# Antibody variants against a MerR-family regulator

The target is a MerR-family transcriptional regulator from Corynebacterium durum.

Target sequence: MDNQELLIGQLASATGVSVRSLRHYEKCGLITSTRMSNGYRCFSPTTINTVTRITMLLDAGFSLRAAAIILPCFELDDEGSVRVGMCPDVAREVRASLRDISRQAKKLKARREAIIKLAESGVGESLD

Starting antibody Fv, numbered sequentially along each chain: VH: QVQLVQSGAEVKKPGSSVKVSCKASGGTLSKYFVSWVRQAPGQGLEYLGEVLAIRDYTNYNKKFKGRVTITADKSTSTAYMELSSLRSEDTAVYYCARTSDPQLPYSTPFAYWGQGTMVTVSS VL: DVVMTQSPLSLPVTLGQPASISCRSSQSLVDGFGNLVLNWFQQRPGQSPRRLIYKGSSRAKGVPDRFSGSGSGTDFTLKISRVEAEDVGVYYCMQSMHYPLTFGQGTKLEIK

Predicted complex (target, then binder):
């Protein structure tokens, strides 16, 4: 291993993201590898930044597709605050994600209410 | 604000090892990349390697071929750099440095620096 | 390894005059999103290095606005619009895109 770039296993170790997920990100064009002289994939250390940003967006509830649109619009100040530039494409994806999350929240709330009503009619004690 | 405080100066004989510590005050180290850089007298800066303690991740400059070991202790917010098989050309000031952002380490590298530790290797 | 080449290595400047330091990389320092992955540091005599510029042109907190960075691809410049006595020291560029991270040779700025 003559090159000091990251192998995929090292990238997984640095980011806490599985090799399978990293290969998926590469297939989707979110991260880019090159080939070492021995044929193995390798990655620039700046790929750690990219994967960390992807993880942050997925943890916030964005789809991988939405994350891909938002990633280029990250802005960072030296105090560690992250802002996302709200160009039309980013704004559309944020709004779409909020609509989907709101729909799921309503569905979950309805399911919870139905279970509570069922339990109250049959037992007389709150499940809450 | 985070401050990095390093261990004191060392005088070593060729063939021995040195271990330099770097302790954070006013902040933590475990979720940030901590790097080690050295500067020989009258010379420029040279990267040795880095650690990310929360993931047990390290990377080393291959120039040192396993002579450098970088570790961290999460509970004490302290990073360590050990250089073995010392030679006279290893005489330098050794610095630790931390990123400012745990999520974008290579966009905000070396935001905070320790005061440096002089290591002198002489027979 | 990526070689970072600074010019000039010695820079005598009259107080109040501008100064310019060049840094050339042996490989591109543009990431997949078009960001520059180049940093500038100042080392005053007897002190640790201090970060001035990150991402090619972003000033670190507390750095006066007389410092500015610019560049593209492999060619980068640090400018000081009006040199002050406190600017004496050695200036280093550093790339953080490729392992190992590498520094330029340094440019010693002096008041003449």
């Amino acid at each position: 291993m003559d090159n000091q770039e990251l192998l995929i296993g090292q990238l997984a170790s640095a980011t806490g993201v599985s090799v399978r997920s990293l290969r998926h990100y590469e297939k989707c064009g979110l991260i880019t590898s090159t080939r070492m002289s021995n044929g193995y994939r390798c990655f620039s250390p700046t790929t750690i930044n990219t994967v960390t940003r992807i993880t942050m967006l997925l943890d916030a509830g964005f789809s991988l597709r939405a994350a891909a649109i938002i990633l280029p619009c990250f802005e960072l100040d030296d105090e560690g605050s992250v802002r996302v530039g709200m160009c039309p494409d980013v704004a559309r994806e944020v709004r779409a994600s909020l609509r989907d999350i709101s729909r799921q929240a309503k569905k979950l709330k309805a399911r919870r209410e139905a279970i509570i009503k069922l339990a109250e009619s049959g037992v007389g004690e709150s499940l809450d | 604000q985070v401050q990095l405080v390093q261990s004191g100066a060392e005088v070593k004989k060729p063939g021995s090892s040195v271990k330099v510590s770097c302790k954070a005050s006013g902040g933590t180290l475990s979720k940030y990349f901590v790097s080690w850089v050295r500067q020989a007298p009258g010379q420029g800066l040279e990267y040795l390697g880095e650690v990310l303690a929360i993931r047990d991740y390290t990377n080393y400059n291959k120039k040192f071929k396993g002579r450098v070991t970088i570790t961290a202790d999460k509970s004490t917010s302290t990073a360590y750099m050990e250089l073995s098989s010392l030679r006279s050309e290893d005489t330098a000031v050794y610095y630790c440095a931390r990123t400012s952002d745990p999520q974008l380490p290579y966009s905000t590298p070396f935001a905070y620096w320790g005061q440096g530790t002089m290591v002198t290797v002489s027979s | 390894d990526v070689v970072m080449t600074q010019s000039p290595l010695s820079l005598p400047v009259t107080l109040g005059q501008p100064a310019s330091i060049s840094c050339r990389s042996s490989q591109s320092l543009v990431d997949g999103f078009g960001n520059l992955v180049l940093n500038w540091f100042q080392q005053r005599p007897g002190q640790s290095p201090r970060r001035l510029i990150y991402k090619g042109s972003s000033r670190a907190k507390g750095v006066p606005d007389r410092f500015s960075g610019s560049g593209s691809g492999t060619d980068f410049t640090l400018k000081i619009s009006r040199v002050e006595a406190e600017d004496v020291g050695v200036y280093y560029c550093m790339q953080s895109m490729h392992y190992p991270l590498t520094f330029g040779q340094g440019t010693k700025l002096e008041i003449k």

All structures and effects on binding described here are computed by a model rather than measured.

## The light-chain loops

Light-chain Y99, in CDR-L3, rests against target Q4, L6 and P45. What happens when Y99→F removes its hydroxyl?

Prediction: Predicted affinity increases, and this design becomes the parent, the basis for further mutations and comparisons. F99 leaves target L6 but stays against Q4 and P45, and its backbone now hydrogen-bonds to target E5 and the backbone of Q4. Light-chain Q27 and H98 also gain hydrogen bonds to target N3. Losing the hydroxyl may let the loop settle more snugly along the target's N-terminal segment.

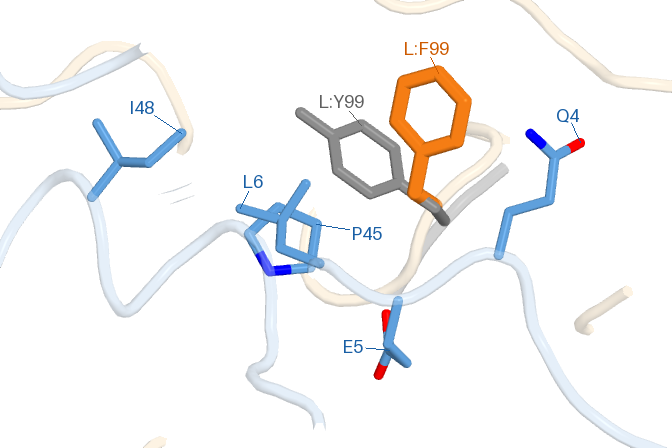
Light-chain Y99→F, with the old side chain in gray, the new one in orange, and target Q4, E5, L6 and P45 in blue. Dashes in these pictures mark polar contacts in a single prediction; only those that persist from model to model count as bonds in the text.

Light-chain F33, in CDR-L1, lies against target T50, L71 and P72. How does a design with F33→A fare?

Prediction: It underperforms in silico, so the parent stays. A33 only grazes target R53, although light-chain D31 comes to rest on target T46. A methyl group is probably too small to cover the largely nonpolar patch that the ring occupies.

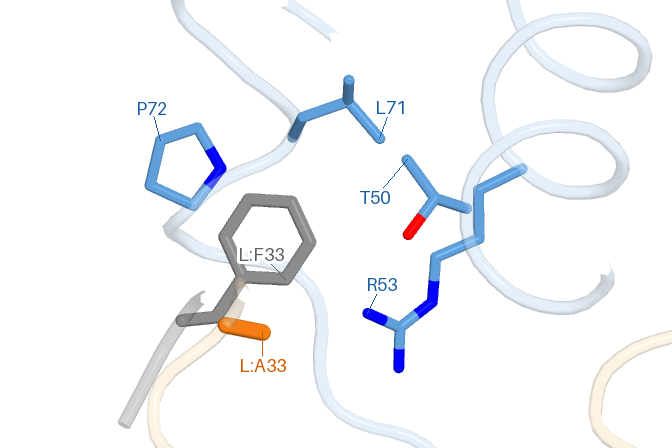
Light-chain F33→A beside target T50, R53, L71 and P72.

## CDR-H3 and the target's N-terminal segment

Heavy-chain Q103, in CDR-H3, contacts target T52 and M56, while light-chain H98, in CDR-L3, hydrogen-bonds to target N3 and E5. What follows from combining Q103→T with H98→I?

Prediction: Predicted binding is far weaker, and neither mutation is kept. T103 touches target T52 and hydrogen-bonds to R53, which also forms a salt bridge with heavy-chain D101. I98 makes no lasting target contact. Heavy-chain Y60 and K62 lose their backbone hydrogen bonds to target Q4, and heavy-chain Y57 leaves target Q10. Isoleucine cannot replace histidine's side-chain hydrogen bonds, which may loosen the N-terminal segment, but the effects of the two mutations cannot be separated.

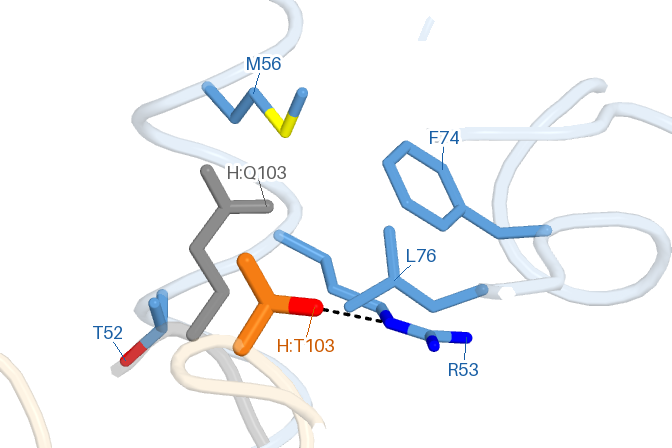
Heavy-chain Q103→T with target T52, R53, M56, F74 and L76.

Heavy-chain N59, in CDR-H2, only brushes target Q4, L6 and Q10. What does lengthening it with N59→Q do?

Prediction: Predicted affinity decreases sharply, and N59 stays. Q59 brushes the same target residues and E5. Heavy-chain Y57 trades target S13 for L6, while hydrogen bonds from heavy-chain R55 to the target T15 backbone and from the heavy-chain Y60 backbone to target Q4 disappear. The extra methylene may displace its neighbours, which would explain why so conservative a change matters.

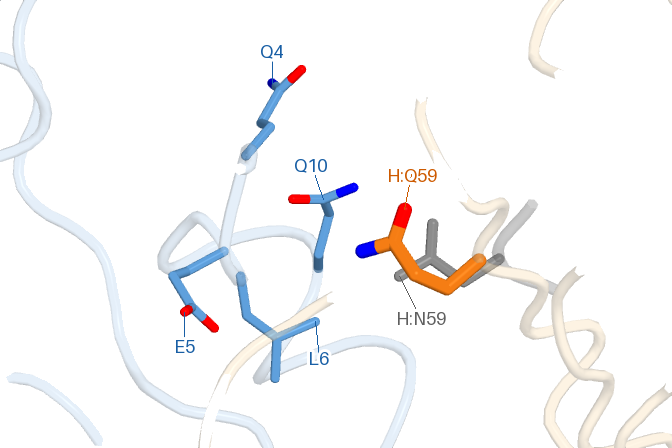
Heavy-chain N59→Q near target Q4, E5, L6 and Q10.

Heavy-chain L104, in CDR-H3, sits against target N49, R53 and L76. How does L104→V compare?

Prediction: This design outperforms the parent in silico and takes its place. V104 contacts target N49 and V82. Target D78 loses a hydrogen bond with heavy-chain S100 and a salt bridge with light-chain R51. A shorter, beta-branched side chain may suit the loop, but the contacts do not readily explain the gain.

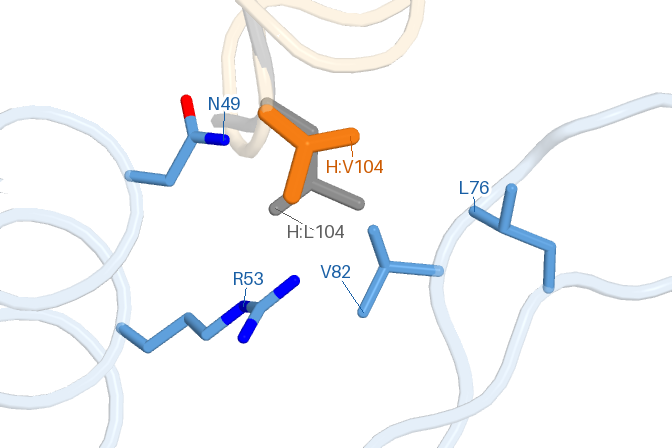
Heavy-chain L104→V among target N49, R53, L76 and V82.

In this parent, heavy-chain Q103 rests on target T52. What is the effect of Q103→H?

Prediction: The mutation is predicted to be tolerated, with no clear gain, and is not carried forward. H103 reaches target M56 as well as T52, and target D78 regains its bonds to heavy-chain S100 and light-chain R51. Those polar contacts may be worth little overall, perhaps because forming them means giving up bonds to water.

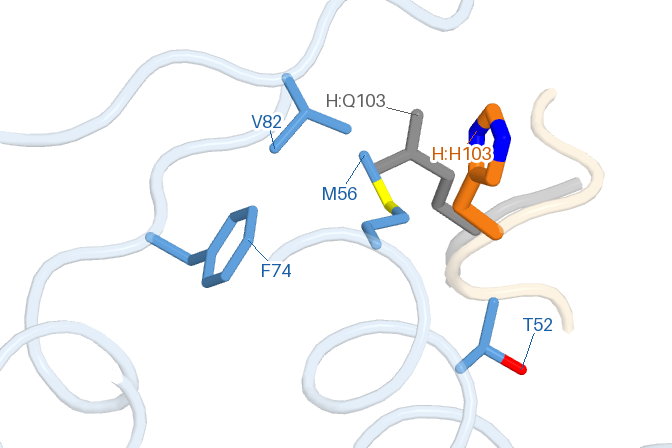
Heavy-chain Q103→H with target T52, M56, F74 and V82.

## The aromatic contacts and their neighbours

Light-chain F33 covers target T50, L71 and P72, and light-chain F99 lies on target Q4, bonding through its backbone to Q4 and E5. What if F33→L and F99→K are made together?

Prediction: The pair is expected to reduce affinity greatly, and both phenylalanines stay. The model cannot place this antibody reliably, so its contacts are unknown. Leucine offers less flat surface than a ring, and lysine brings charge to a site that held a nonpolar group. Either or both could be responsible.

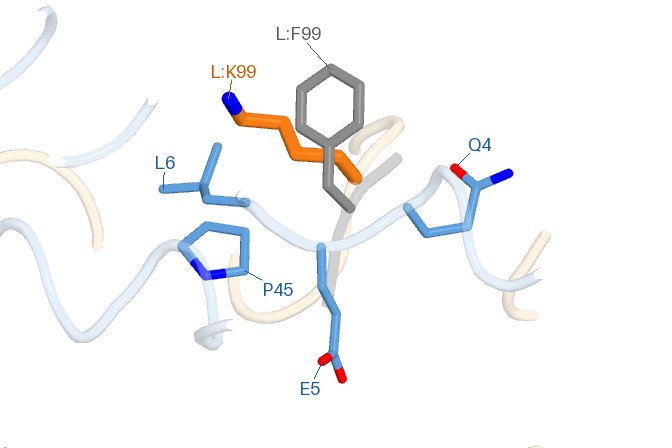
Light-chain F99→K with target Q4, E5, L6 and P45.

Heavy-chain Y106, in CDR-H3, nestles against target P45, T46 and I48, and its backbone hydrogen-bonds to target N49. What does Y106→L do?

Prediction: It is predicted to be severely damaging, so the parent is unchanged. No dependable binding arrangement emerges. Leucine is hydrophobic, but it probably cannot span this stretch of target helix as the broad tyrosine ring does.

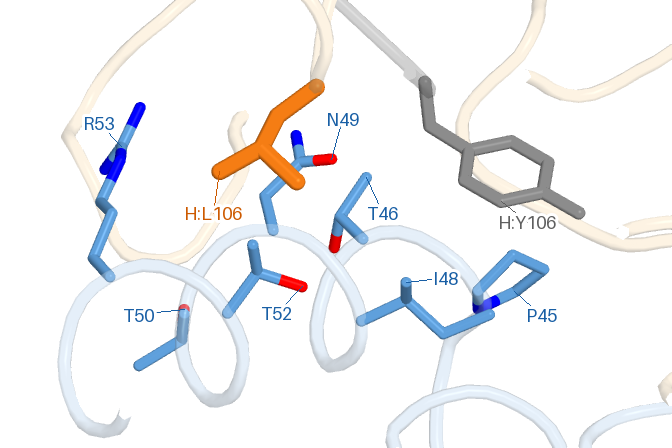
Heavy-chain Y106→L, laid onto the parent's pose, with target P45, T46, I48 and N49.

Heavy-chain Q103 meets target T52 with a neutral side chain. How does the longer, positively charged Q103→R fare?

Prediction: Predicted binding is about the same, and glutamine stays. R103 touches target T52 and M56 and hydrogen-bonds to the backbone of target G80. The salt bridge between light-chain R51 and target D78 also returns. The cost of holding a flexible, charged side chain in place may offset these additions.

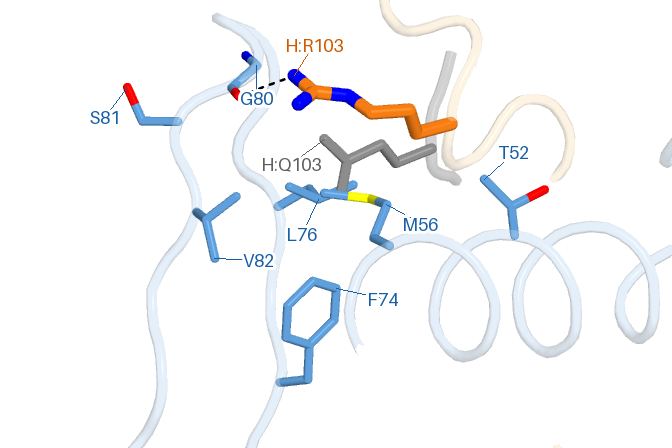
Heavy-chain Q103→R with target T52, M56, G80 and V82.

Light-chain P100, in CDR-L3, presses against target Q4. What comes of P100→L?

Prediction: Predicted affinity decreases, and proline is retained. L100 makes only glancing contact with target Q4. Proline restricts the backbone, so it likely helps shape the loop for meeting the target's N-terminal segment.

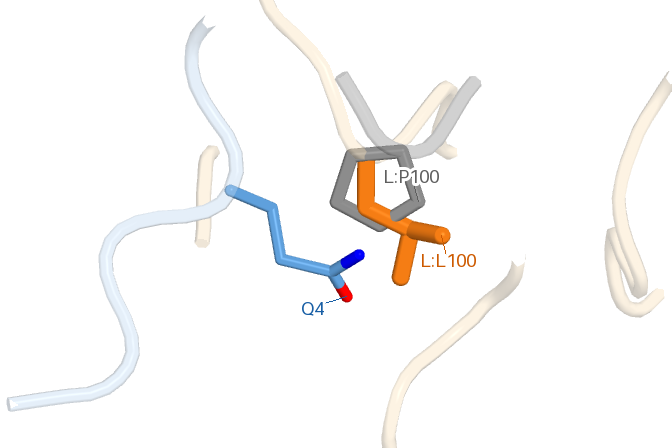
Light-chain P100→L beside target Q4.

Heavy-chain Y57, in CDR-H2, lies along a target helix at Q10, S13 and A14. How does a design with Y57→V compare with the parent?

Prediction: It underperforms by a wide margin in silico and is set aside. Its placement is too uncertain for contacts to be read. Small residues such as serine and alanine leave a shallow surface that a ring can cover, and valine probably lacks the reach.

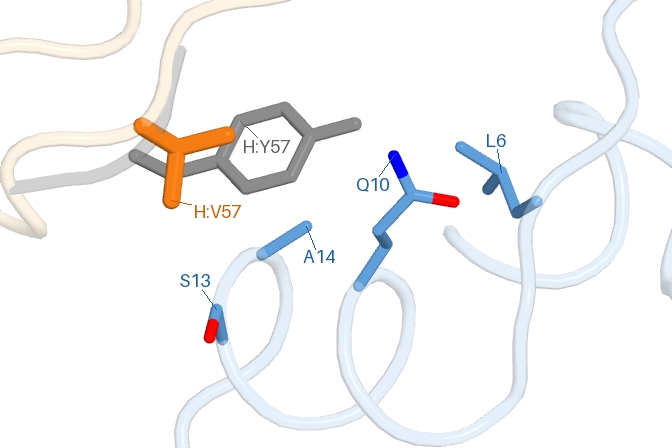
Heavy-chain Y57→V with target L6, Q10, S13 and A14.

Heavy-chain Q103 touches target T52, and light-chain P100 touches target Q4. What happens with Q103→Y and P100→Y together?

Prediction: Predicted binding is much weaker, and neither mutation is adopted. The model finds no trustworthy arrangement for the complex. Losing the proline is a plausible contributor, given the result with leucine, but a bulky ring at heavy-chain 103 may also interfere.

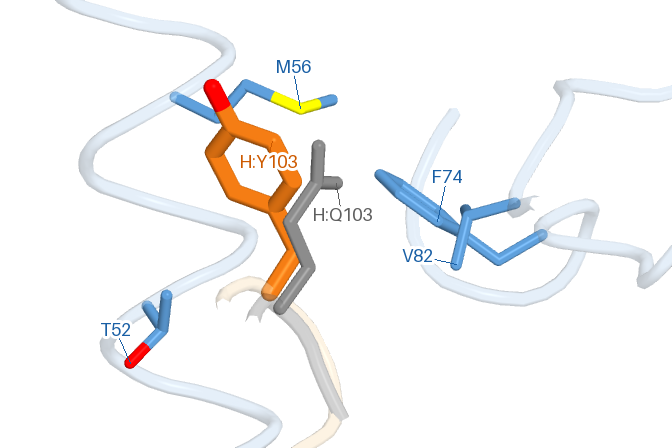
Heavy-chain Q103→Y with target T52, M56, F74 and V82.

## Around the target helix from P45 to M56

Heavy-chain P102, in CDR-H3, skims target T52, while light-chain G32, in CDR-L1, has no consistent target contact. What is the result of P102→T with G32→Q?

Prediction: The combination is predicted to be advantageous, and this design becomes the parent. T102 still only skims target T52, whereas Q32 hydrogen-bonds to the backbone of target L30. That bond may help, but replacing proline could also relax CDR-H3, so the credit belongs to the pair.

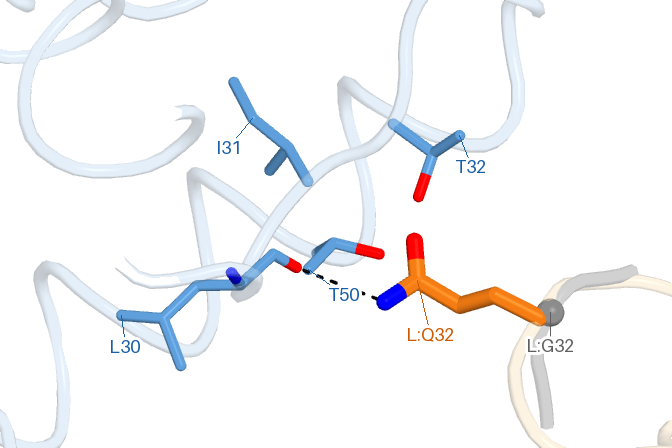
Light-chain G32→Q with target L30, I31, T32 and T50.

Light-chain F33 still covers target T50, L71 and P72. Light-chain F99 contacts target Q4 and P45, with backbone hydrogen bonds to Q4 and E5. How do F33→N and F99→Y fare together?

Prediction: Predicted affinity decreases steeply, and the parent stands. N33 only brushes target T50, R53 and P72. Y99 rests on target Q4, L6 and P45 without the backbone bonds, and light-chain H98 loses its bond to target N3. Both mutations probably contribute, since one puts a small polar group on a largely nonpolar patch and the other reverses an earlier predicted gain.

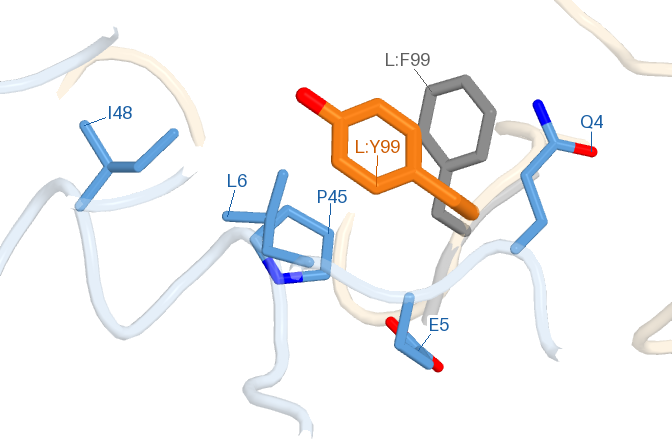
Light-chain F99→Y with target Q4, E5, L6, P45 and I48.

Light-chain M97, in CDR-L3, hydrogen-bonds through its backbone to target S44. What does M97→N change?

Prediction: Predicted affinity is essentially unchanged, and the parent keeps methionine. N97 makes the same bond to target S44. Because the bond uses the antibody's backbone, the side chain's identity probably matters less here.

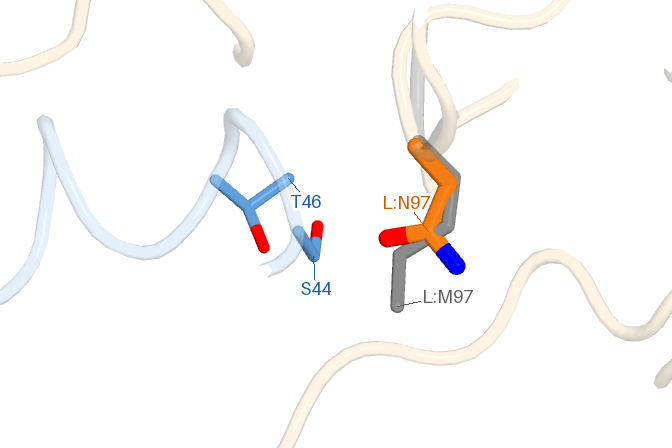
Light-chain M97→N beside target S44 and T46.

## The whole interface

The best design carries heavy-chain P102→T and L104→V with light-chain G32→Q and Y99→F. Its predicted binding is far stronger than that of the starting antibody, and its interface is modelled with moderate confidence.

Its sequence is: VH: QVQLVQSGAEVKKPGSSVKVSCKASGGTLSKYFVSWVRQAPGQGLEYLGEVLAIRDYTNYNKKFKGRVTITADKSTSTAYMELSSLRSEDTAVYYCARTSDTQVPYSTPFAYWGQGTMVTVSS VL: DVVMTQSPLSLPVTLGQPASISCRSSQSLVDQFGNLVLNWFQQRPGQSPRRLIYKGSSRAKGVPDRFSGSGSGTDFTLKISRVEAEDVGVYYCMQSMHFPLTFGQGTKLEIK

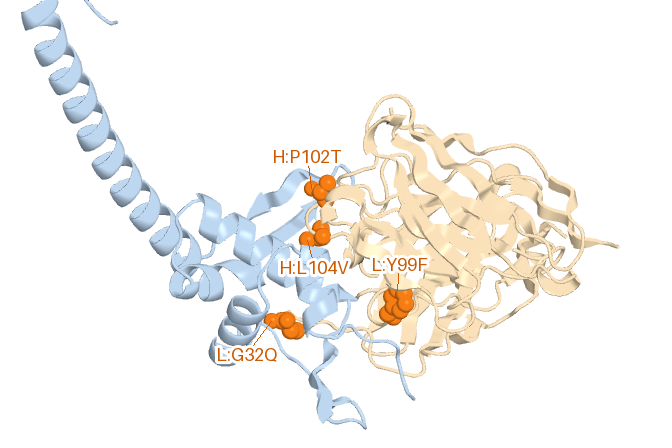
The whole final complex, with the target in pale blue, the antibody in pale orange, and side chains that differ from the start as orange spheres.

The predictions favor aromatic rings on the target's helical surfaces: heavy-chain Y57 on target Q10, S13 and A14, heavy-chain Y106 on target P45, T46 and I48, and light-chain F33 on target T50, L71 and P72. Along target N3 to E5, they favor phenylalanine over tyrosine at light-chain 99 and proline at light-chain 100, probably with a hydrogen-bonding residue such as histidine at light-chain 98.

Compact valine is preferred to leucine at heavy-chain 104, and heavy-chain T102 and light-chain Q32 are favored as a pair. There is some latitude at heavy-chain 103, which accepts histidine or arginine, and at light-chain 97, which accepts asparagine.

The predictions argue against replacing the rings with smaller side chains, lengthening heavy-chain N59 or giving up light-chain P100. They also give little reason to pursue a salt bridge to target D78, since predicted affinity does not rise when it forms.